Design review of a nanobody against a pyruvate kinase C-terminal domain

The target was a bacterial protein containing a pyruvate kinase C-terminal domain. The site lay along a beta strand and the helices beside it.

Target sequence: MNRLIMAAESNGGPVIELRRGRSVTAQEAVSRAAVLLARDLGARAIAAHTTRGLTARFIAAGREPIPLLAFTPHSEIRSQLSLTWGCETFVVAETSDTDEMVRQVDHAMIAAGRGKIGDLVVIVAGMPAGRAGNSNTLRVHRLGEPVGQ

Starting nanobody: QVQLVESGGGLVQAGGSLRLSCAASGRTSSLAAMGWFRQAPGKEREFVAAIENSGGSTYYADSVKGRFTISRDNAKNTVYLQMNSLKPEDTAVYYCAAIIFYFTGTSRVAFYAYWGQGTQVTVSS

The two are predicted to dock like this:
């Protein structure tokens, strides 16, 4: 077992390390890009719409604490994310529509007091590896702005 | 949006059983879960049970575990609460909830939902 996720069991705190010689998945690359984008834009949060929680593992490597919010249709994913420090998990309706995923993030963040109209959020959305459906996407959204039709 | 029709409440003796039903119509595909809450006179509304739309996972309040069972008939868009071994402290108005999303921000779970009008359950000693 390498340290690609939190390594609390080895030193009492979260640790992320990049394993040498391993190819980077699209999900890993998009997650790292999400952290950089959120920092550059001063985003209120990073929202990960995921069924496996991989985004939370990679985002925790950031030096500046940016709130991380996970959105999943499955409550069992919430227990898997308990290893991710600072990650709040929202259980939402299942959808394959990327615009609907953004609407879910928008509505939940405002209703739960995790952001205000006008705040920017960086959204990582997509299906787990090996599933048909949406590709991995990275989206900047301003809370309260309309999404699609 | 989502309309909810509850039924099945009534008067029952302690130790008895009741089955509550909640039929949902409208945009039910936008819901994360369906569930039941209850409110006794003079108390805050409290969570009883929920069933997730995706995968069918169930949650129960500690006070009802082992006695109550939530289930769903997807063909009818109806959720049921089977209440067995009823106690006087189960007396309350039971509300069906069409849950848009929920989350844990601290030690508590927060639910954002559409609510039914409620059905009275009275458990006599």
């Amino acid at each position: 077992m390498n340290r690609l996720i939190m390594a609390a069991e080895s030193n009492g705190g979260p640790v992320i390390e990049l394993r040498r010689g391993r190819s980077v998945t699209a999900q890993e690359a998009v997650s790292r890009a999400a952290v950089l984008l959120a920092r550059d834009l001063g985003a209120r949060a990073i929202a990960a719409h995921t069924t496996r929680g991989l985004t939370a593992r990679f985002i925790a490597a950031g030096r500046e604490p940016i709130p991380l919010l996970a959105f999943t249709p499955h409550s069992e994913i919430r227990s898997q994310l308990s290893l991710t420090w600072g990650c709040e998990t929202f259980v939402v309706a299942e959808t394959s529509d990327t615009d609907e995923m953004v609407r879910q993030v928008d509505h939940a963040m405002i209703a739960a007091g995790r952001g205000k109209i006008g705040d920017l959020v960086v959204i990582v959305a997509g299906m787990p590896a090996g599933r048909a459906g949406n590709s991995n996407t990275l989206r900047v959204h301003r809370l309260g702005e309309p999404v699609g039709q | 949006q989502v309309q909810l029709v509850e039924s099945g409440g009534g008067l029952v003796q302690a130790g008895g059983s009741l089955r509550l039903s909640c039929a949902a119509s409208g945009r039910t595909s936008s819901l994360a879960a369906m569930g039941w809450f209850r409110q006794a006179p003079g108390k805050e509304r409290e969570f009883v049970a929920a069933i997730e739309n995706s995968g069918g996972s169930t949650y129960y309040a500690d006070s009802v575990k082992g006695r109550f069972t939530i289930s769903r008939d997807n063909a009818k868009n109806t959720v049921y609460l089977q209440m067995n071994s009823l106690k006087p402290e189960d007396t309350a108005v039971y509300y069906c909830a069409a849950i848009i999303f929920y989350f844990t921000g601290t030690s508590r779970v927060a639910f954002y939902a559409y609510w039914g009008q409620g059905t009275q359950v009275t458990v006599s000693s």

All structures and outcomes described here were computed, and none was measured. Residues are numbered sequentially along each chain, without an antibody numbering scheme.

Round 1. With Tyr59Phe and Gly105Thr in place, the target was predicted to be engaged better than by the starting design. In CDR2, Phe59 rested against target Ser75, as tyrosine had. In CDR3, Gly105 had grazed target Glu88 and Arg114, whereas threonine made no lasting contact. The pose shifted, but the contacts did not explain the gain. This variant became the current lead.

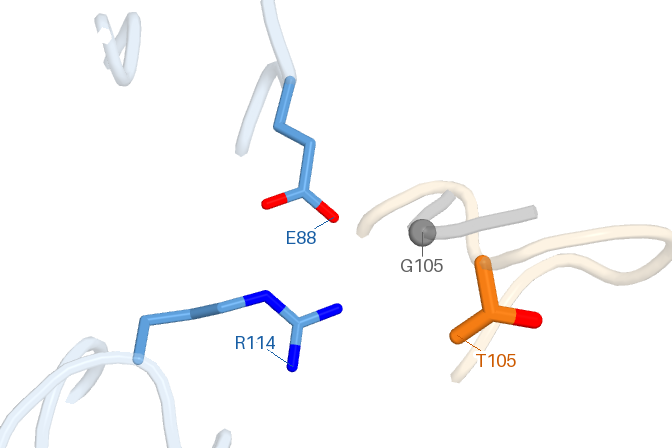
Gly105Thr is shown with the old residue in gray, the new one in orange, and target Glu88 and Arg114 in blue. Throughout, dashed lines are the polar contacts of just the one model drawn; the text follows the consensus of the predictions, so the two can differ.

Round 2. The Ala32Val and Tyr102Lys variant was expected to bind far more weakly than the current lead. Ala32 in CDR1 had touched target Val91 and Val92, while Tyr102 in CDR3 had lain against Val91 and shared a backbone hydrogen bond with it. The variant could not be placed reliably, leaving each change's share unclear, and both were dropped.

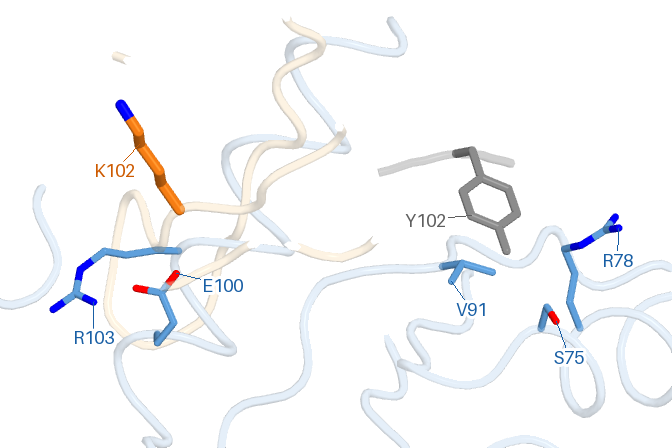
Tyr102Lys is overlaid on the earlier pose, with target Ser75, Arg78 and Val91.

Round 3. The Tyr102Lys and Ala113Lys variant lost much of its predicted affinity. In a shifted pose, Lys113 in CDR3 reached target His107. Lys102 kept the backbone hydrogen bond to target Val91 but no longer packed against it, suggesting that a charged side chain suited this nonpolar neighbor poorly. The variant was set aside.

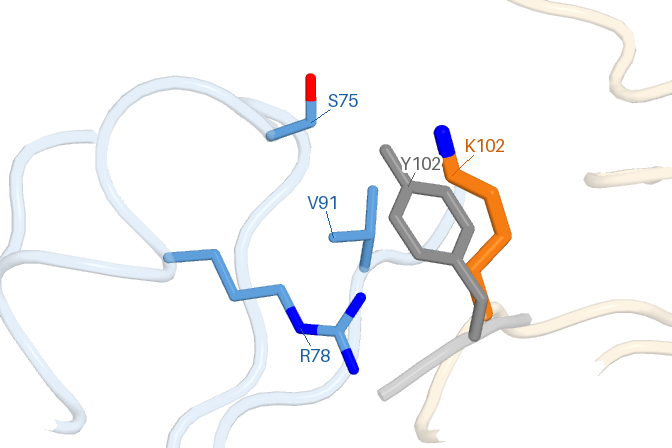
Tyr102Lys is shown with target Ser75, Arg78 and Val91.

Round 4. Between the current lead and the Tyr102Leu and Ala113Lys variant, the better predicted binder was the variant. Leu102 kept both the hydrogen bond and the packing with target Val91, and Lys113 met target His107 where alanine had made no stable contact. As the pose moved, binder Phe101 gained target His107, and binder Phe103 gained target Glu88 and a backbone hydrogen bond to Arg78. Binder Ala32 lost its packing, and binder Glu52 its bond to the backbone of target Ser75. The same exchanges had occurred in round 3, which differed only at position 102, so leucine's hydrophobic fit probably explained its advantage over lysine. Both changes were kept.

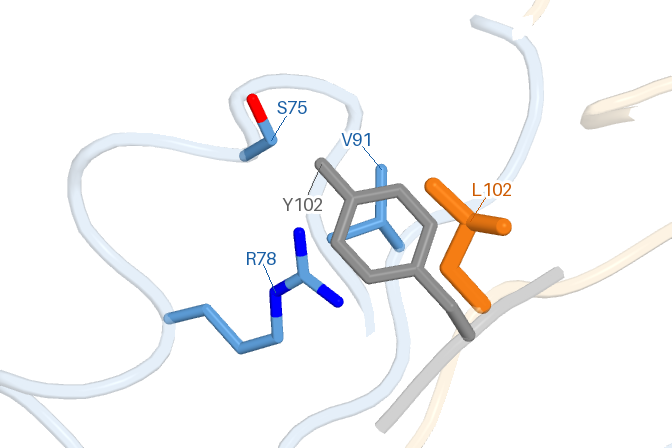
Tyr102Leu is shown with target Ser75, Arg78 and Val91.

Round 5. The binder was modified through Phe101Gln and Phe103Leu, and its predicted affinity fell sharply. In CDR3, Phe101 had nestled among target Phe90, His107, Ala108 and Ala111, while Phe103 had covered target Glu88, Thr89, Phe90, Ala112 and Arg114. No dependable pose emerged, plausibly because these rings formed the hydrophobic core of the interface. Both phenylalanines were retained.

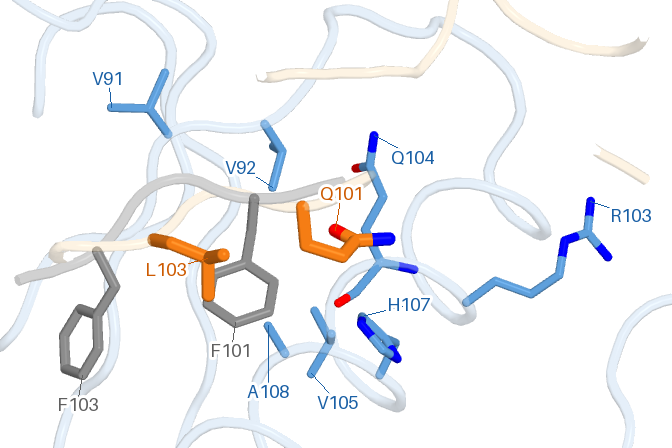
Phe101Gln and Phe103Leu are overlaid on the earlier pose, with target Val91, Val92, His107 and Ala108.

Round 6. In the presence of Phe103Pro and Ala110Phe, modelled binding appeared greatly diminished, and the complex was uncertain. Proline removed the ring at 103 and would have constrained a backbone that had bonded to target Arg78. Ala110 in CDR3 had only brushed target Ala111, and added bulk there may also have hurt. Neither change was kept.

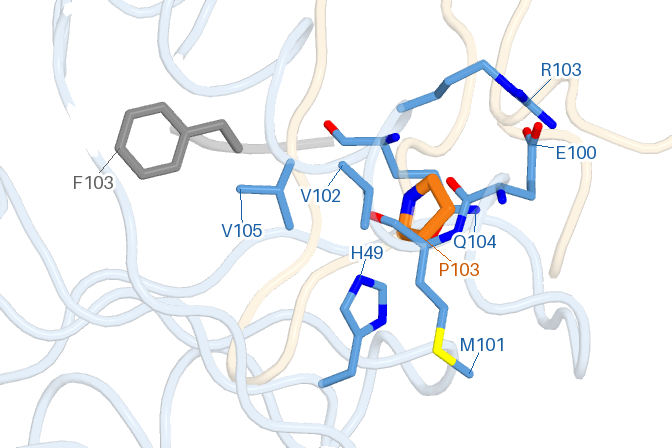
Phe103Pro is overlaid on the earlier pose, with target His49 and Glu100 through Val105.

Round 7. With Ile100Thr and Ala110Gly in place, the target was predicted to be engaged about as well as by the current lead. Ile100 in CDR3 had leaned on target His107, whereas the smaller threonine only skimmed it and Val91 through Ala93. Gly110, like alanine, lightly touched target Ala111. Neither original side chain seemed essential, but the current lead stood.

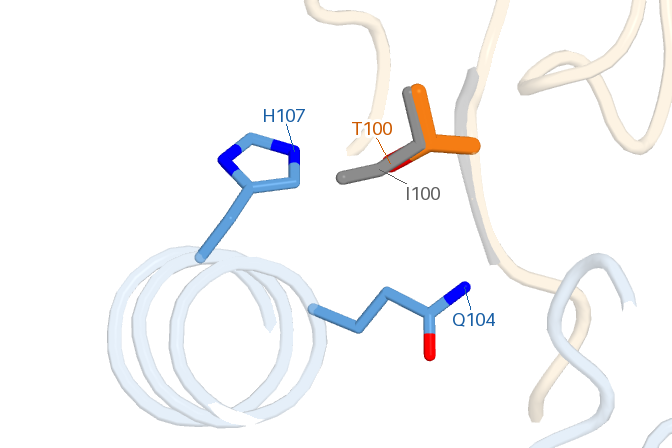
Ile100Thr is shown with target Gln104 and His107.

Round 8. The Ile100Arg and Phe103Leu variant was expected to bind far more weakly than the current lead. Arg100 stayed against target His107 and added a salt bridge to target Glu100. Leu103, however, held only target Phe90, losing the ring's wider contacts and the bond to Arg78. That loss probably outweighed both the salt bridge and new hydrogen bonds from CDR2. The pair was discarded.

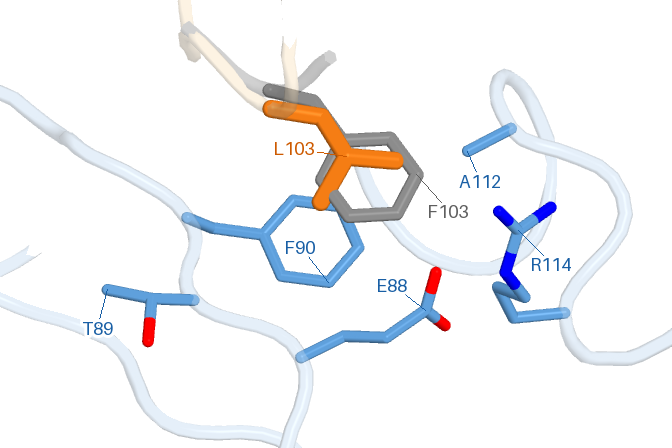
Phe103Leu is shown with target Glu88, Thr89, Phe90, Ala112 and Arg114.

Round 9. The Ala32Val, Ala110Gly and Phe111Tyr variant gained predicted affinity. Ala32 had scarcely reached target Val91, whereas the larger valine settled against target Val92 and Ala93. Gly110 remained marginal, and Tyr111 in CDR3 covered target Ala111 and Ala112 as phenylalanine had. The added nonpolar contact from CDR1 was a plausible contributor, though no change was tested alone. All three entered the current lead.

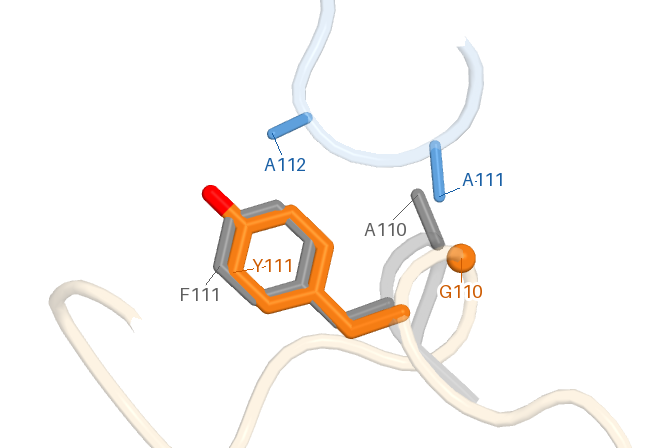
Phe111Tyr and Ala110Gly are shown with target Ala111 and Ala112.

Round 10. Between the current lead and the Leu102Lys and Thr104Asp variant, the better predicted binder was the current lead, by far. The variant had no trustworthy pose and was dropped. Lysine replaced the leucine that had sat against target Val91, a swap already disfavored by rounds 3 and 4. Thr104 in CDR3 had made no stable contact, and the aspartate's effect remained unknown.

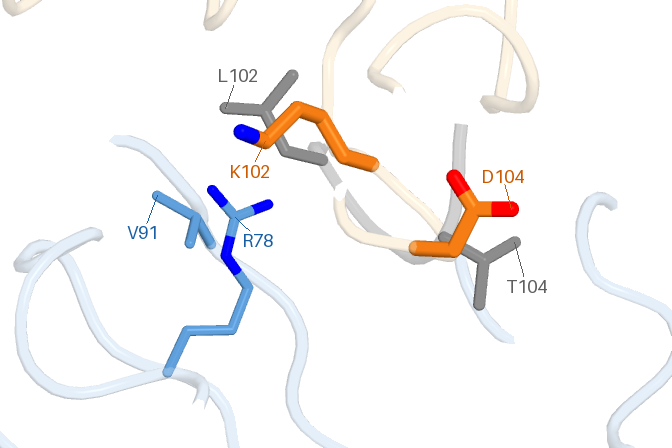
Leu102Lys and Thr104Asp are overlaid on the earlier pose, with target Arg78 and Val91.

Round 11. The binder was modified through Ser29Gly and Phe103Ile, and its computed affinity fell steeply. Position 29 in CDR1 grazed target Ala93 before and after. Ile103 retained target Phe90 but lost Glu88, Ala112, Arg114 and the bond to Arg78, suggesting that hydrophobicity could not replace the reach of a flat ring. Neither change was adopted.

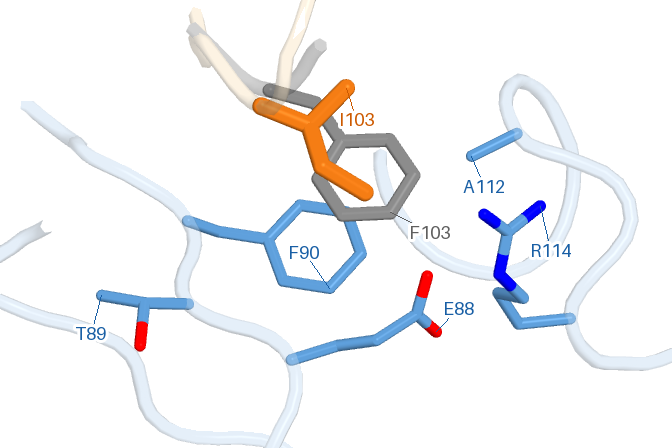
Phe103Ile is shown with target Glu88, Thr89, Phe90, Ala112 and Arg114.

Round 12. In the presence of Asn53Trp, Leu102Lys and Thr104Asp, modelled binding appeared greatly diminished. Asn53 in CDR2 had lacked a steady partner, and a large aromatic there did not rescue the charged pair from round 10. The binder's placement was again uncertain, and the changes were dropped.

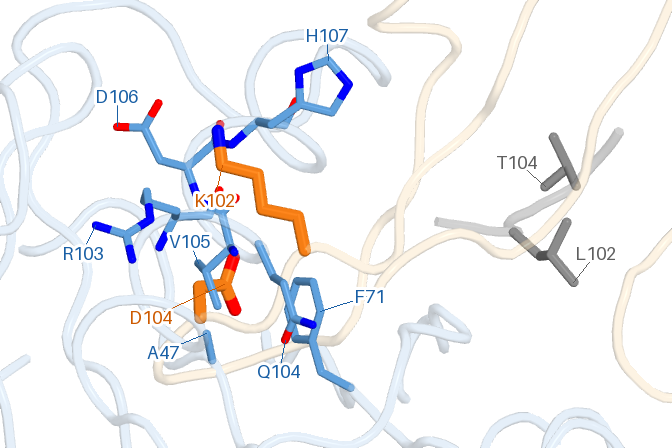
Leu102Lys and Thr104Asp are overlaid on the earlier pose, with target Ala47, Phe71 and Arg103 through His107.

Round 13. With Leu102Lys, Thr104Asp and Val109Ala in place, the target was predicted to be engaged far worse than by the current lead. Val109 in CDR3 had made no lasting contact, and trimming it restored no reliable pose. Losing leucine against target Val91 remained a likely cause, and the variant was rejected.

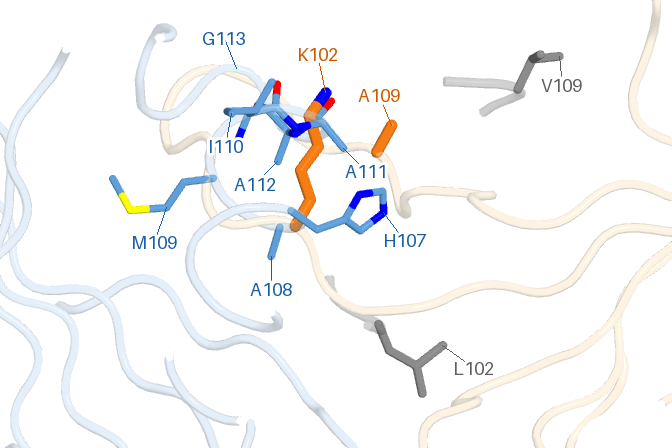
Leu102Lys and Val109Ala are overlaid on the earlier pose, with target His107 through Gly113.

Round 14. The Ser30Arg and Lys113Tyr variant was expected to bind far more weakly than the current lead. Ser30 in CDR1 had brushed target Ala93 and Glu100, and Lys113 had lain against target His107. Either bulkier replacement might have crowded the site, but without a credible pose the cause stayed open. Neither was kept.

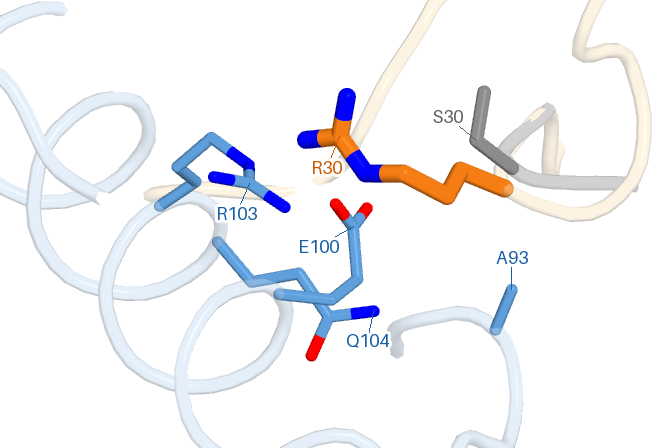
Ser30Arg is overlaid on the earlier pose, with target Ala93, Glu100, Arg103 and Gln104.

Round 15. The Val32Ala and Phe103Thr variant lost much of its predicted affinity. Ala32 gave up the packing on target Val92 and Ala93. Thr103 kept target Phe90 and the backbone bond to Arg78, but lost Glu88, Ala112 and Arg114. A new salt bridge from binder Arg27 to target Glu100 apparently could not make up for the smaller side chains, and the current lead stood.

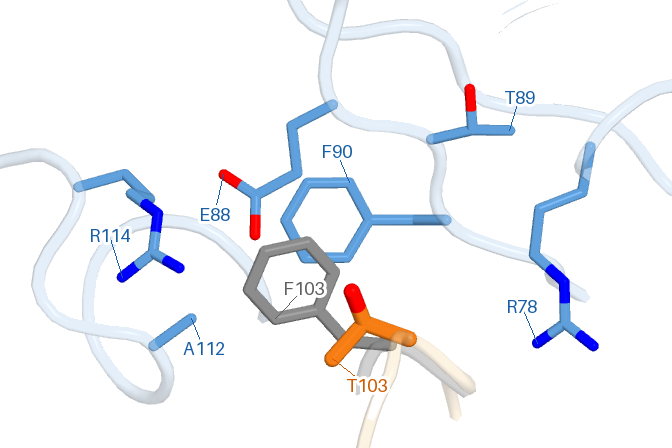
Phe103Thr is shown with target Arg78, Glu88, Phe90, Ala112 and Arg114.

Round 16. Between the current lead and the Leu102Tyr and Tyr111Phe variant, the better predicted binder was the current lead, by a wide margin. Leu102 had paired with target Val91, and Tyr111 had covered target Ala111 and Ala112. The variant could not be positioned with confidence and was dropped. Both restored residues had served in earlier designs, so the contacts offered no clear explanation, although tyrosine at 102 may have fitted poorly after the intervening changes.

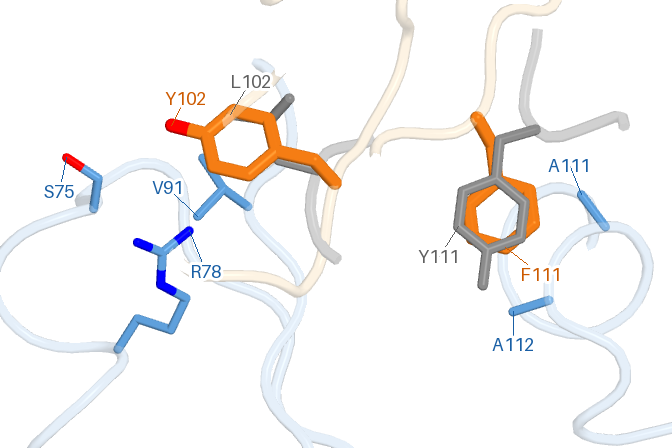
Leu102Tyr and Tyr111Phe are shown with target Ser75, Arg78, Val91, Ala111 and Ala112.

The best design came from round 9 and was predicted to bind far better than the start, with a confidently modelled interface. It carried Ala32Val, Tyr59Phe, Tyr102Leu, Gly105Thr, Ala110Gly, Phe111Tyr and Ala113Lys.

Final nanobody: QVQLVESGGGLVQAGGSLRLSCAASGRTSSLVAMGWFRQAPGKEREFVAAIENSGGSTFYADSVKGRFTISRDNAKNTVYLQMNSLKPEDTAVYYCAAIIFLFTTTSRVGYYKYWGQGTQVTVSS

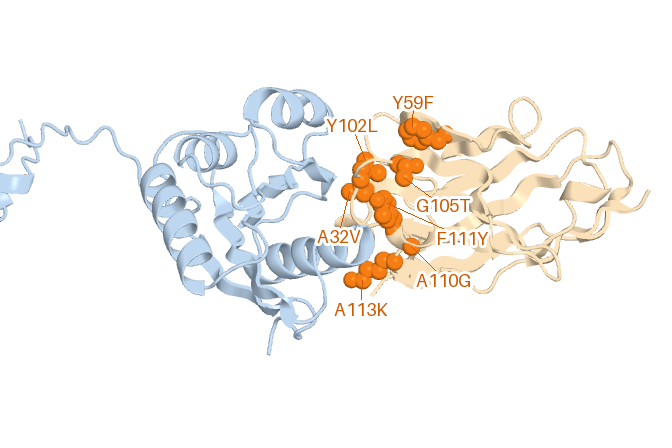
The whole final complex is shown with the target in pale blue, the binder in pale orange, and side chains that differ from the start as orange spheres.

The predictions favored a largely hydrophobic interface carried by CDR3. They favored phenylalanine at binder position 101, between target Phe90 and the helix bearing His107, and leucine at 102, packed and backbone-bonded to target Val91. At binder position 103 they favored phenylalanine, which reached beyond target Phe90 to Glu88, Ala112 and Arg114. Support came from binder Val32 on target Val92 and Ala93, binder Tyr111 on target Ala111 and Ala112, and binder Lys113 on target His107, though none was tested alone. Binder positions 100 and 110 tolerated smaller residues. The predictions argued against lysine at 102, against giving up the aromatic ring at 103, and against trading central packing for peripheral salt bridges.